# Varying an antibody Fv against ferrous iron transport protein A

Our target was ferrous iron transport protein A from Bacillota.

Target sequence: MTDLFSLTRLEPGYSARISGLNACGEMRRRLQDIGFIPGTAVTCLQRSPLGDPTAYRIRGTVIALRREDAKNILLAKEASHEK

Starting Fv: VH: EVQLVQSGAEVKKPGESLKISCKGSGYTFTRSSIGWVRQMPGKGLEWMGLIIISLSDTEYSPSFQGQVTISADKSITTAYLQWSSLKASDTAMYYCARSINKKETRLDSWGQGTLVTVSS VL: DIVMTQTPLSSPVTLGQPASISCRSSQSLLILGDIYALSWLQQRPGQPPRLLIYEAKNRFSGVPDRFSGSGAGTDFTLKISRVEAEDVGVYYCMQMLQAPYTFGGGTKVEIK

The predicted pose of the binder on its target:
């Protein structure tokens, strides 16, 4: 399972929209309850000094996620034109 | 030099519309959020909502959901707060404030405020 | 919603003496490690708020070192070690952990 388009690729200071989840069962339900559903905006805040966990803002709430969880959250691709 | 410059004071009547502005400069506007804060005369601070500039994504306080519209124009680095129909109870000072995306634990720069007076 | 409770409501102090302001949140403001989504703001008479302390204990750029923040979990304190005339105003704590972001009720610091 590759994380090429996962939340782990979102750099600090950048925002993206959720496209889906690569999880099932209880983990999927928990992530959905937090707000990781398609179309929802997420912003990557600064990572911890050790590189893990990372703080994200989702639906106005700051949460810390470890890479093992963040890799299961998929992002929508950016528009082709970048600024 | 980071600056948030707001539009001037407004005197309005109930039922009129209003759009006030907050122009940011001295930083990368699209890597920030702009929040709006109300201060009623003699009262404390109330967070109204914010906009994530890069996505044009808004989050509203439940107290203000449906009461105002927050928007932005990236091309002129300006955020807006607007009412379709003002009430006398909207009389207050309105501040815009910036949160840099990777430092979204704080509002680190504030506009000078826009006084809105709504009287019948 | 996270309720922010500030005490005291008013803090008259003698010039040059310390002031201490308490803020309690209805739930933990922990982000990760020892980082808390708690800010302290100062609003001088007739002026917009300005950031003093972020993440509970870090002084913002340009803020004098007589201002310090401390605390953890749900209990936070702003201290002014030696109050000066320019410190008159209302002080607010604010949480940005969870929307709606909320402020304490404010503490008015004034010289007696």

All structures and binding effects here were predicted by computation, and none should be taken as an experimental finding.

## Step 1: VH E104Q

We began with E104Q in CDR-H3, numbering sequentially along each chain. VH Glu104 rested against target Leu45 and held target Arg57 through a salt bridge and a backbone hydrogen bond. The predicted verdict: an equivalent binder.

Glutamine traded the salt bridge for a hydrogen bond and kept the rest, suggesting that the charge was dispensable. Only predicted gains were carried forward, so the parent sequence, our best so far, stayed unchanged.

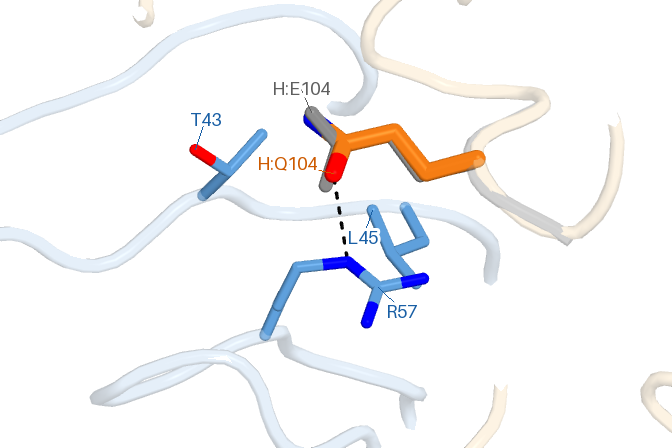
VH E104Q, with the old side chain gray, the new one orange, and target Thr43, Leu45 and Arg57 blue. The close-ups each come from a single predicted structure, whose polar contacts are dashed; some don't hold up in repeat predictions, and the text doesn't count them.

## Step 2: VH L55S

In CDR-H2 came L55S. VH Leu55 lay across target strand residues Ser15, Ala16, Arg17 and Ala41, with a backbone hydrogen bond to Arg17. Against this target, the variant was predicted to be a far worse binder than the parent sequence.

Serine kept only the hydrogen bond. It was probably too small and polar to cover that surface.

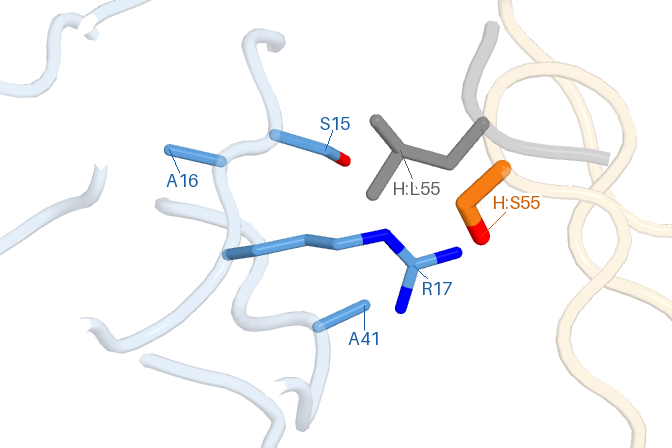
VH L55S beside target Ser15, Ala16, Arg17 and Ala41.

## Step 3: VH L55R

The replacement L55R put a long, charged side chain where leucine had met target Arg17 and its neighbours. Predicted binding went sharply down from the parent sequence.

Arginine could not be placed reliably, so repulsion from target Arg17 remained only a guess.

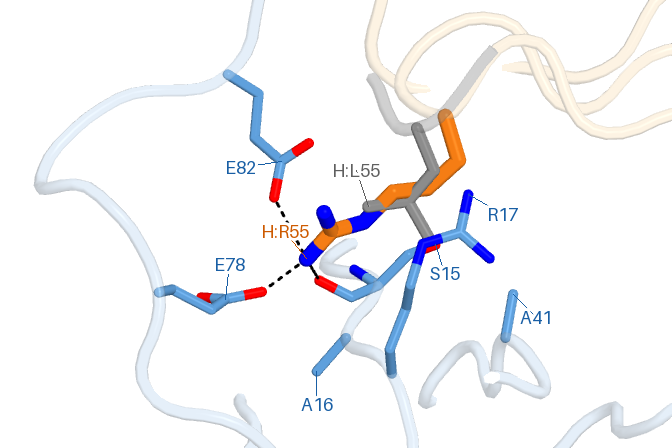
VH L55R with target Ser15, Ala16, Arg17 and Ala41.

## Step 4: VH K102A

Back in CDR-H3, K102A shortened a lysine that leaned on target Pro12 and Gly13. The computed verdict: a comparable binder.

Alanine only grazed those residues and target Cys44 through Gln46, so the lysine's packing apparently contributed little.

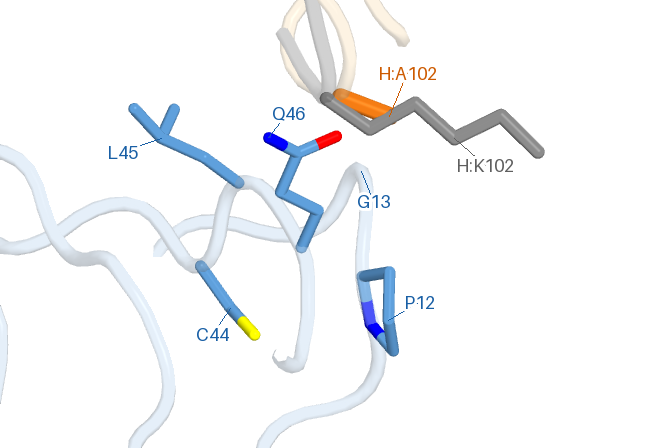
VH K102A near target Pro12, Gly13 and Cys44 through Gln46.

## Step 5: VH N101Y

Next door, N101Y replaced an asparagine that touched target Gly13 and Thr43 and hydrogen-bonded to the Gly13 backbone. This variant was modelled as a worse binder than the parent sequence.

Tyrosine extended the packing to target Tyr14 and Ser15 but gave up the hydrogen bond, although VH Arg31 gained one to the same backbone. Asparagine's compact, well-placed amide may have been worth more than broader contact.

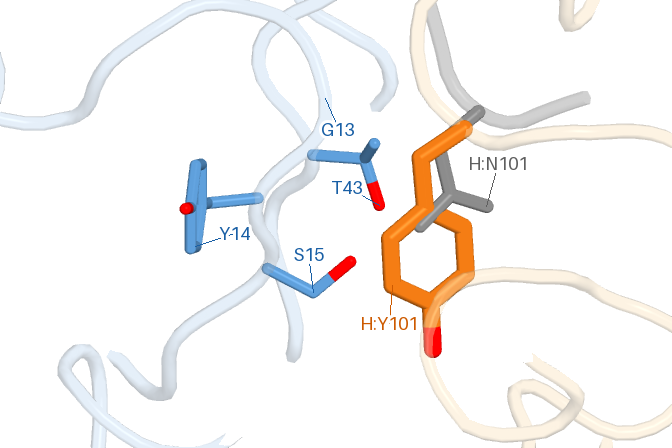
VH N101Y with target Gly13, Tyr14, Ser15 and Thr43.

## Step 6: VH K102V

K102V put a branched, nonpolar residue in place of the lysine beside target Pro12 and Gly13. Expected binding was flat against the parent sequence.

Valine kept both contacts. VH Lys103 gained a backbone-to-backbone hydrogen bond with target Leu45, while VH Glu104 lost its packing there, changes that perhaps cancelled out.

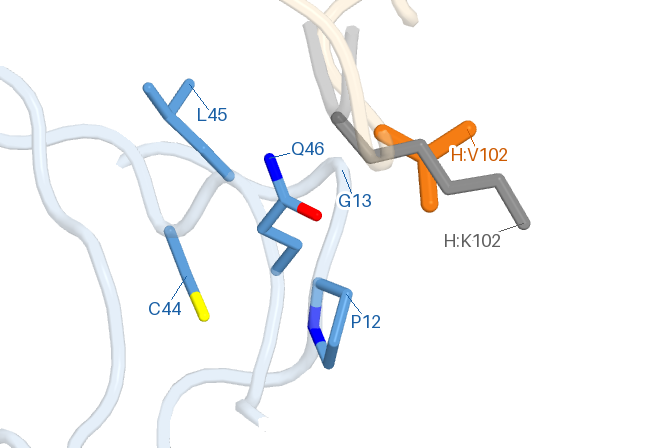
VH K102V near target Pro12, Gly13 and Leu45.

## Step 7: VH K102N

What about a neutral, polar residue facing target Pro12 and Gly13? With K102N, the variant was predicted to be as good a binder as the parent sequence.

Asparagine touched both, just as lysine had. Neither length nor charge seemed important here.

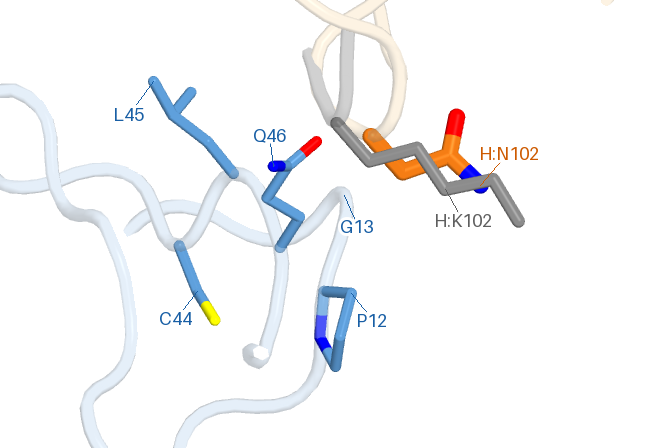
VH K102N beside target Pro12, Gly13 and Cys44 through Gln46.

## Step 8: VH L55H

L55H brought a polar ring to leucine's patch, target Ser15 through Arg17 and Ala41. Computed binding went down relative to the parent sequence.

Histidine retained Ser15, Arg17 and the backbone hydrogen bond, but lost Ala16 and Ala41. Nearby, VH Asp57 lost its packing and salt bridge with target Arg17, so the ring probably both fitted poorly and disturbed a neighbour.

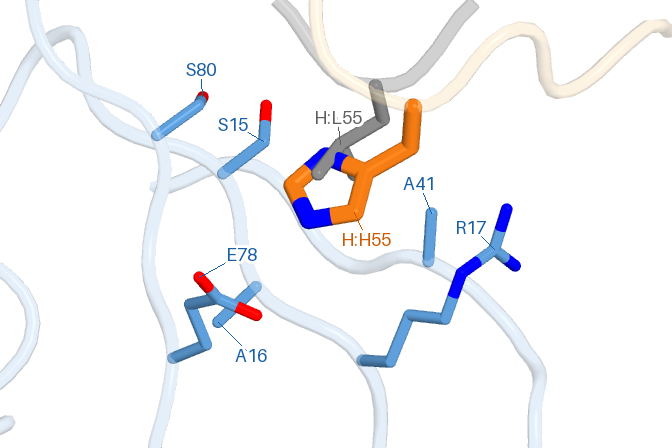
VH L55H with target Ser15, Ala16, Arg17 and Ala41.

## Step 9: VH D57L

The replacement D57L made that CDR-H2 neighbour nonpolar. VH Asp57 had contacted target Ala41 and Arg17, pairing with the arginine's charge. The predicted verdict: a severely impaired binder.

Leucine touched only Ala41. Although VH Glu104 picked up target Thr43, that apparently could not offset losing the hold on Arg17.

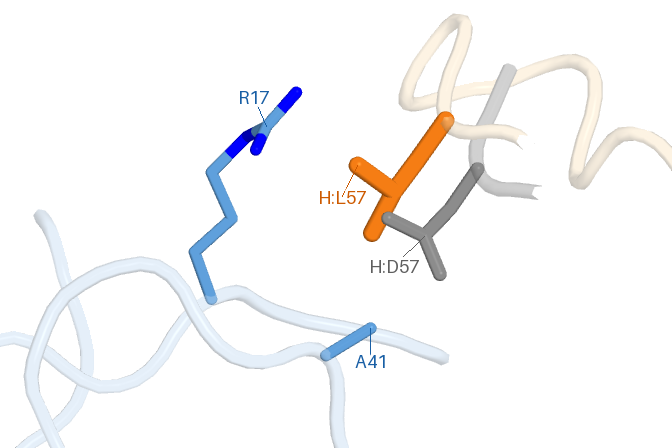
VH D57L beside target Arg17 and Ala41.

## Step 10: VH D57I

D57I exchanged the same aspartate, the salt-bridge partner of target Arg17, for isoleucine. The variant was computed to be a worse binder than the parent sequence.

Isoleucine packed against both target Arg17 and Ala41, perhaps explaining a milder loss than with leucine, and VH Glu104 again reached target Thr43. The missing salt bridge was the likely cost in both cases.

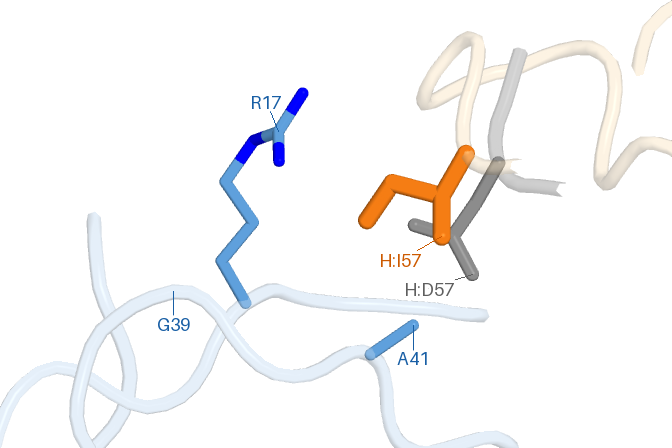
VH D57I with target Arg17, Gly39 and Ala41.

## Step 11: VL I31L

Over in CDR-L1, I31L moved the branch point of a side chain resting on target Val62. Predicted binding fell below that of the parent sequence.

Leucine kept Val62 and added target Ala55, while VL Leu32 swapped target Ala64 for Pro53. That shift may have spoiled the loop's fit, though the contacts alone did not settle it.

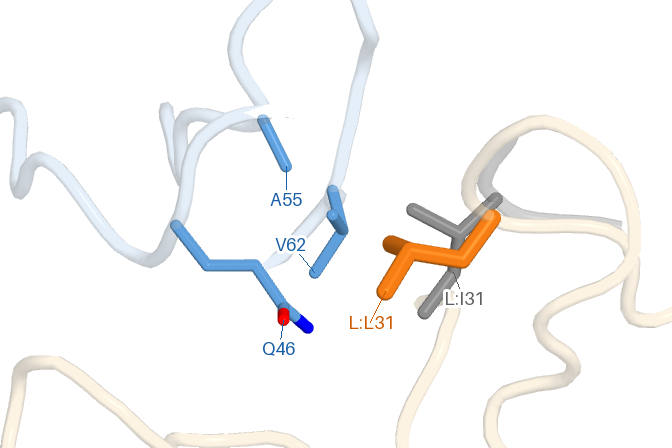
VL I31L near target Gln46, Ala55 and Val62.

## Step 12: VH L55W

L55W placed tryptophan where leucine had covered target Ser15 through Arg17 and Ala41. The modelled verdict: a greatly impaired binder.

No trustworthy arrangement emerged, leaving us without contacts to interpret. The double ring may simply have been too bulky.

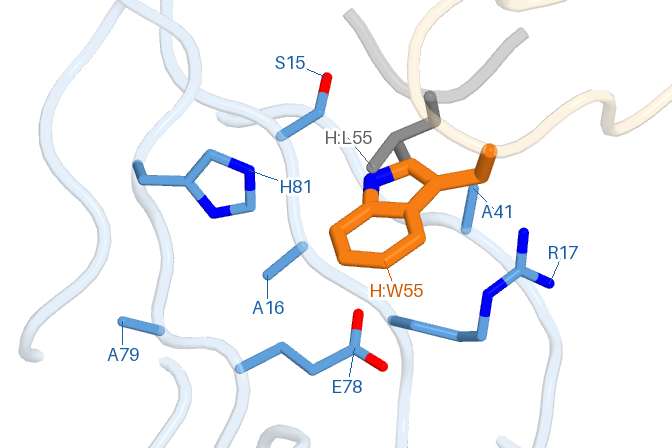
VH L55W with target Ser15, Ala16, Arg17 and Ala41.

## Step 13: VL L97H

In CDR-L3, L97H changed a residue whose backbone hydrogen-bonded to that of target Val62. This variant was expected to bind about as well as the parent sequence.

Histidine kept the bond and added packing on Val62. VL Leu32 traded target Ser48 and Ala64 for Gln46, and VH Glu104 lost target Leu45. The position plausibly tolerated the change because it worked through its backbone.

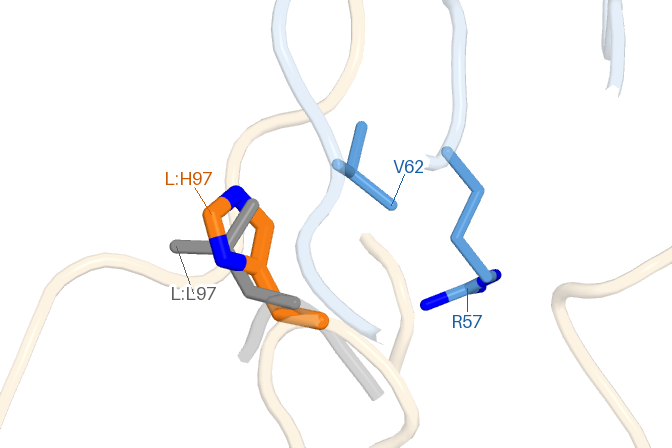
VL L97H beside target Arg57 and Val62.

## Step 14: VH I52L

The replacement I52L reshaped a CDR-H2 residue that only brushed target Ser15, Ala41 and Thr43. Predicted binding went up, and this variant became the parent sequence.

Leucine's contacts were similarly faint, and VH Asp57 lost its packing on target Arg17 while keeping the salt bridge. The contacts did not explain the gain; perhaps leucine let the loop settle more comfortably.

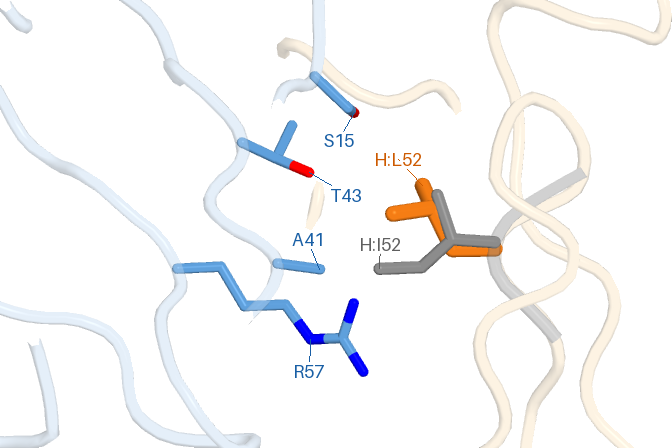
VH I52L with target Ser15, Ala41, Thr43 and Arg57.

## Step 15: VH L55I

With VH Leu52 in place, L55I made the opposite swap at the leucine covering target Ser15 through Arg17 and Ala41. The computed verdict: a much poorer binder.

Isoleucine lost only the Ala16 contact, a small change for so large an effect. Branching closer to the backbone probably fitted badly, suggesting that hydrophobicity alone was not enough.

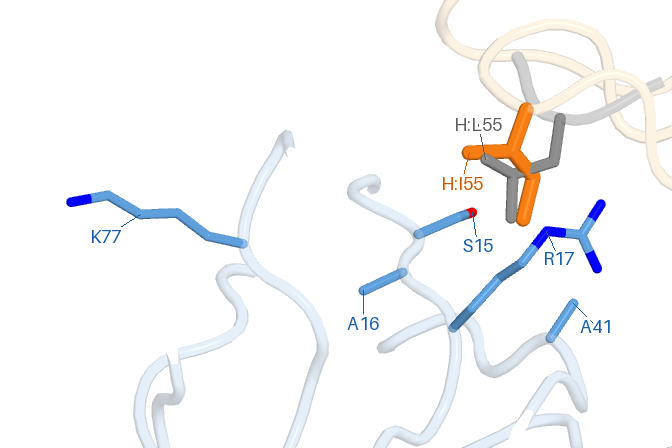
VH L55I beside target Ser15, Ala16, Arg17 and Ala41.

## Step 16: VH K102A

K102A returned on the updated parent sequence, again trimming the lysine against target Pro12 and Gly13. The variant was predicted to be about as good a binder as that parent.

Once more alanine merely skimmed the surface, supporting the idea that this side chain mattered little.

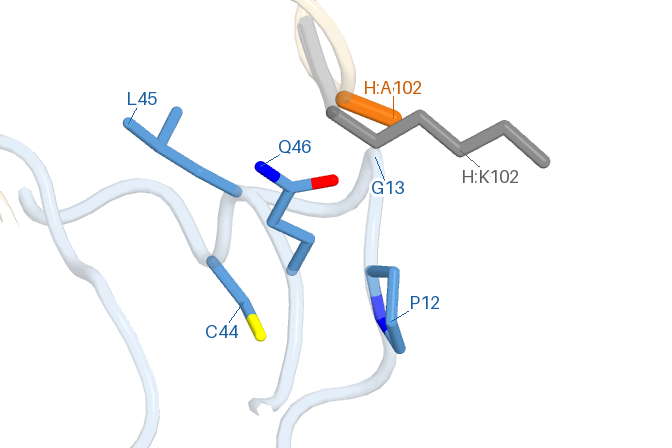
VH K102A near target Pro12, Gly13 and Cys44 through Gln46.

## Step 17: VH L55Y

L55Y set a phenol ring on leucine's patch, target Ser15 through Arg17 and Ala41. Modelled binding was down against the parent sequence.

Tyrosine preserved the backbone hydrogen bond and all the packing except that on Ala41. Its flat ring seemed only a partial substitute for leucine's shape.

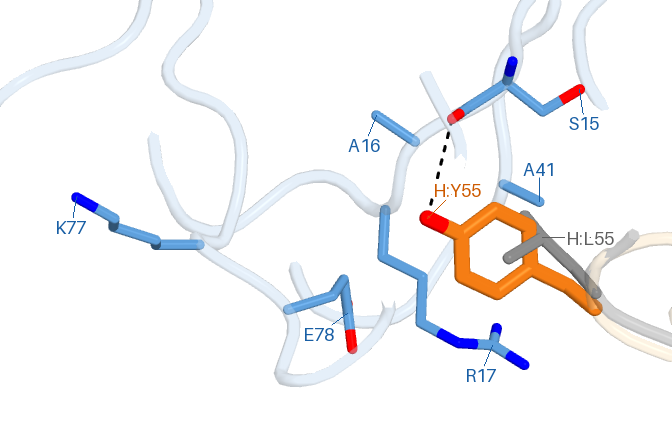
VH L55Y with target Ser15, Ala16, Arg17 and Ala41.

## Step 18: VH E104G

E104G removed a CDR-H3 side chain that, in this parent sequence, touched target Leu45 and formed a salt bridge with target Arg57. The predicted verdict: an improved binder, and the replacement was kept.

Glycine gave up both contacts and made a backbone hydrogen bond to Arg57. Since glutamine had made little difference, the gain probably came from reduced bulk or greater backbone freedom rather than from losing the charge.

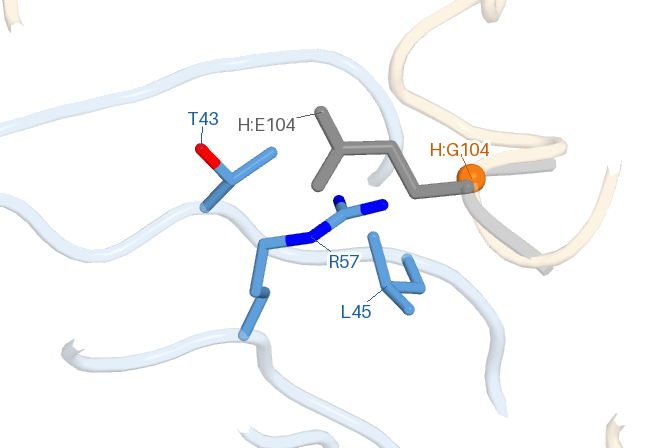
VH E104G beside target Thr43, Leu45 and Arg57.

## What this target wanted from a binder

The best design carried VH I52L and VH E104G and was predicted to bind far better than the start, with a confidently modelled interface.

Its sequence: VH: EVQLVQSGAEVKKPGESLKISCKGSGYTFTRSSIGWVRQMPGKGLEWMGLILISLSDTEYSPSFQGQVTISADKSITTAYLQWSSLKASDTAMYYCARSINKKGTRLDSWGQGTLVTVSS VL: DIVMTQTPLSSPVTLGQPASISCRSSQSLLILGDIYALSWLQQRPGQPPRLLIYEAKNRFSGVPDRFSGSGAGTDFTLKISRVEAEDVGVYYCMQMLQAPYTFGGGTKVEIK

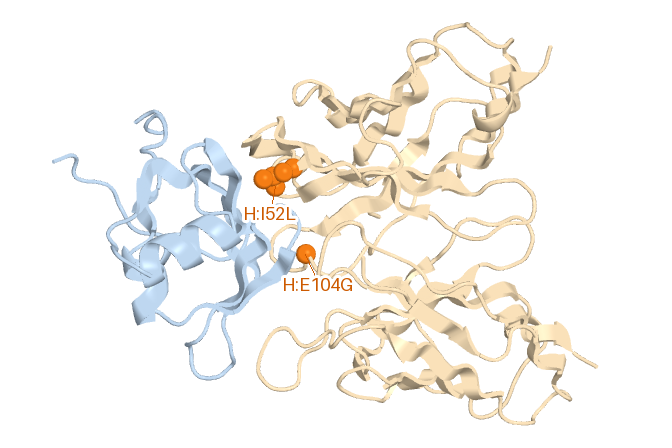
The whole final complex, with the target pale blue, the binder pale orange, and side chains that differ from the start as orange spheres.

So what did the predictions favor? In CDR-H2, they favored VH Leu55 spanning target Ser15 through Arg17 and Ala41, acidic VH Asp57 paired with Arg17, and VH Leu52, which rested on Ser15 in the final complex. In CDR-H3, they preferred the small amide of VH Asn101 at target Gly13 and glycine at VH 104 beside target Arg57, while VH 102 accepted every replacement tried.

On VL, they preferred Ile31 to leucine against target Val62. Backbone hydrogen bonds joined VL Leu97 and Ala99 to target Val62 and Gly60, and VL Tyr101 bonded to target Arg57 and Gly60, though of these three only Leu97 was varied.

The changes to avoid, by these predictions, were smaller, charged, aromatic or differently branched residues at VH 55, nonpolar residues at VH 57, and tyrosine at VH 101. Even swaps between leucine and isoleucine mattered, and the preferred shape depended on the position.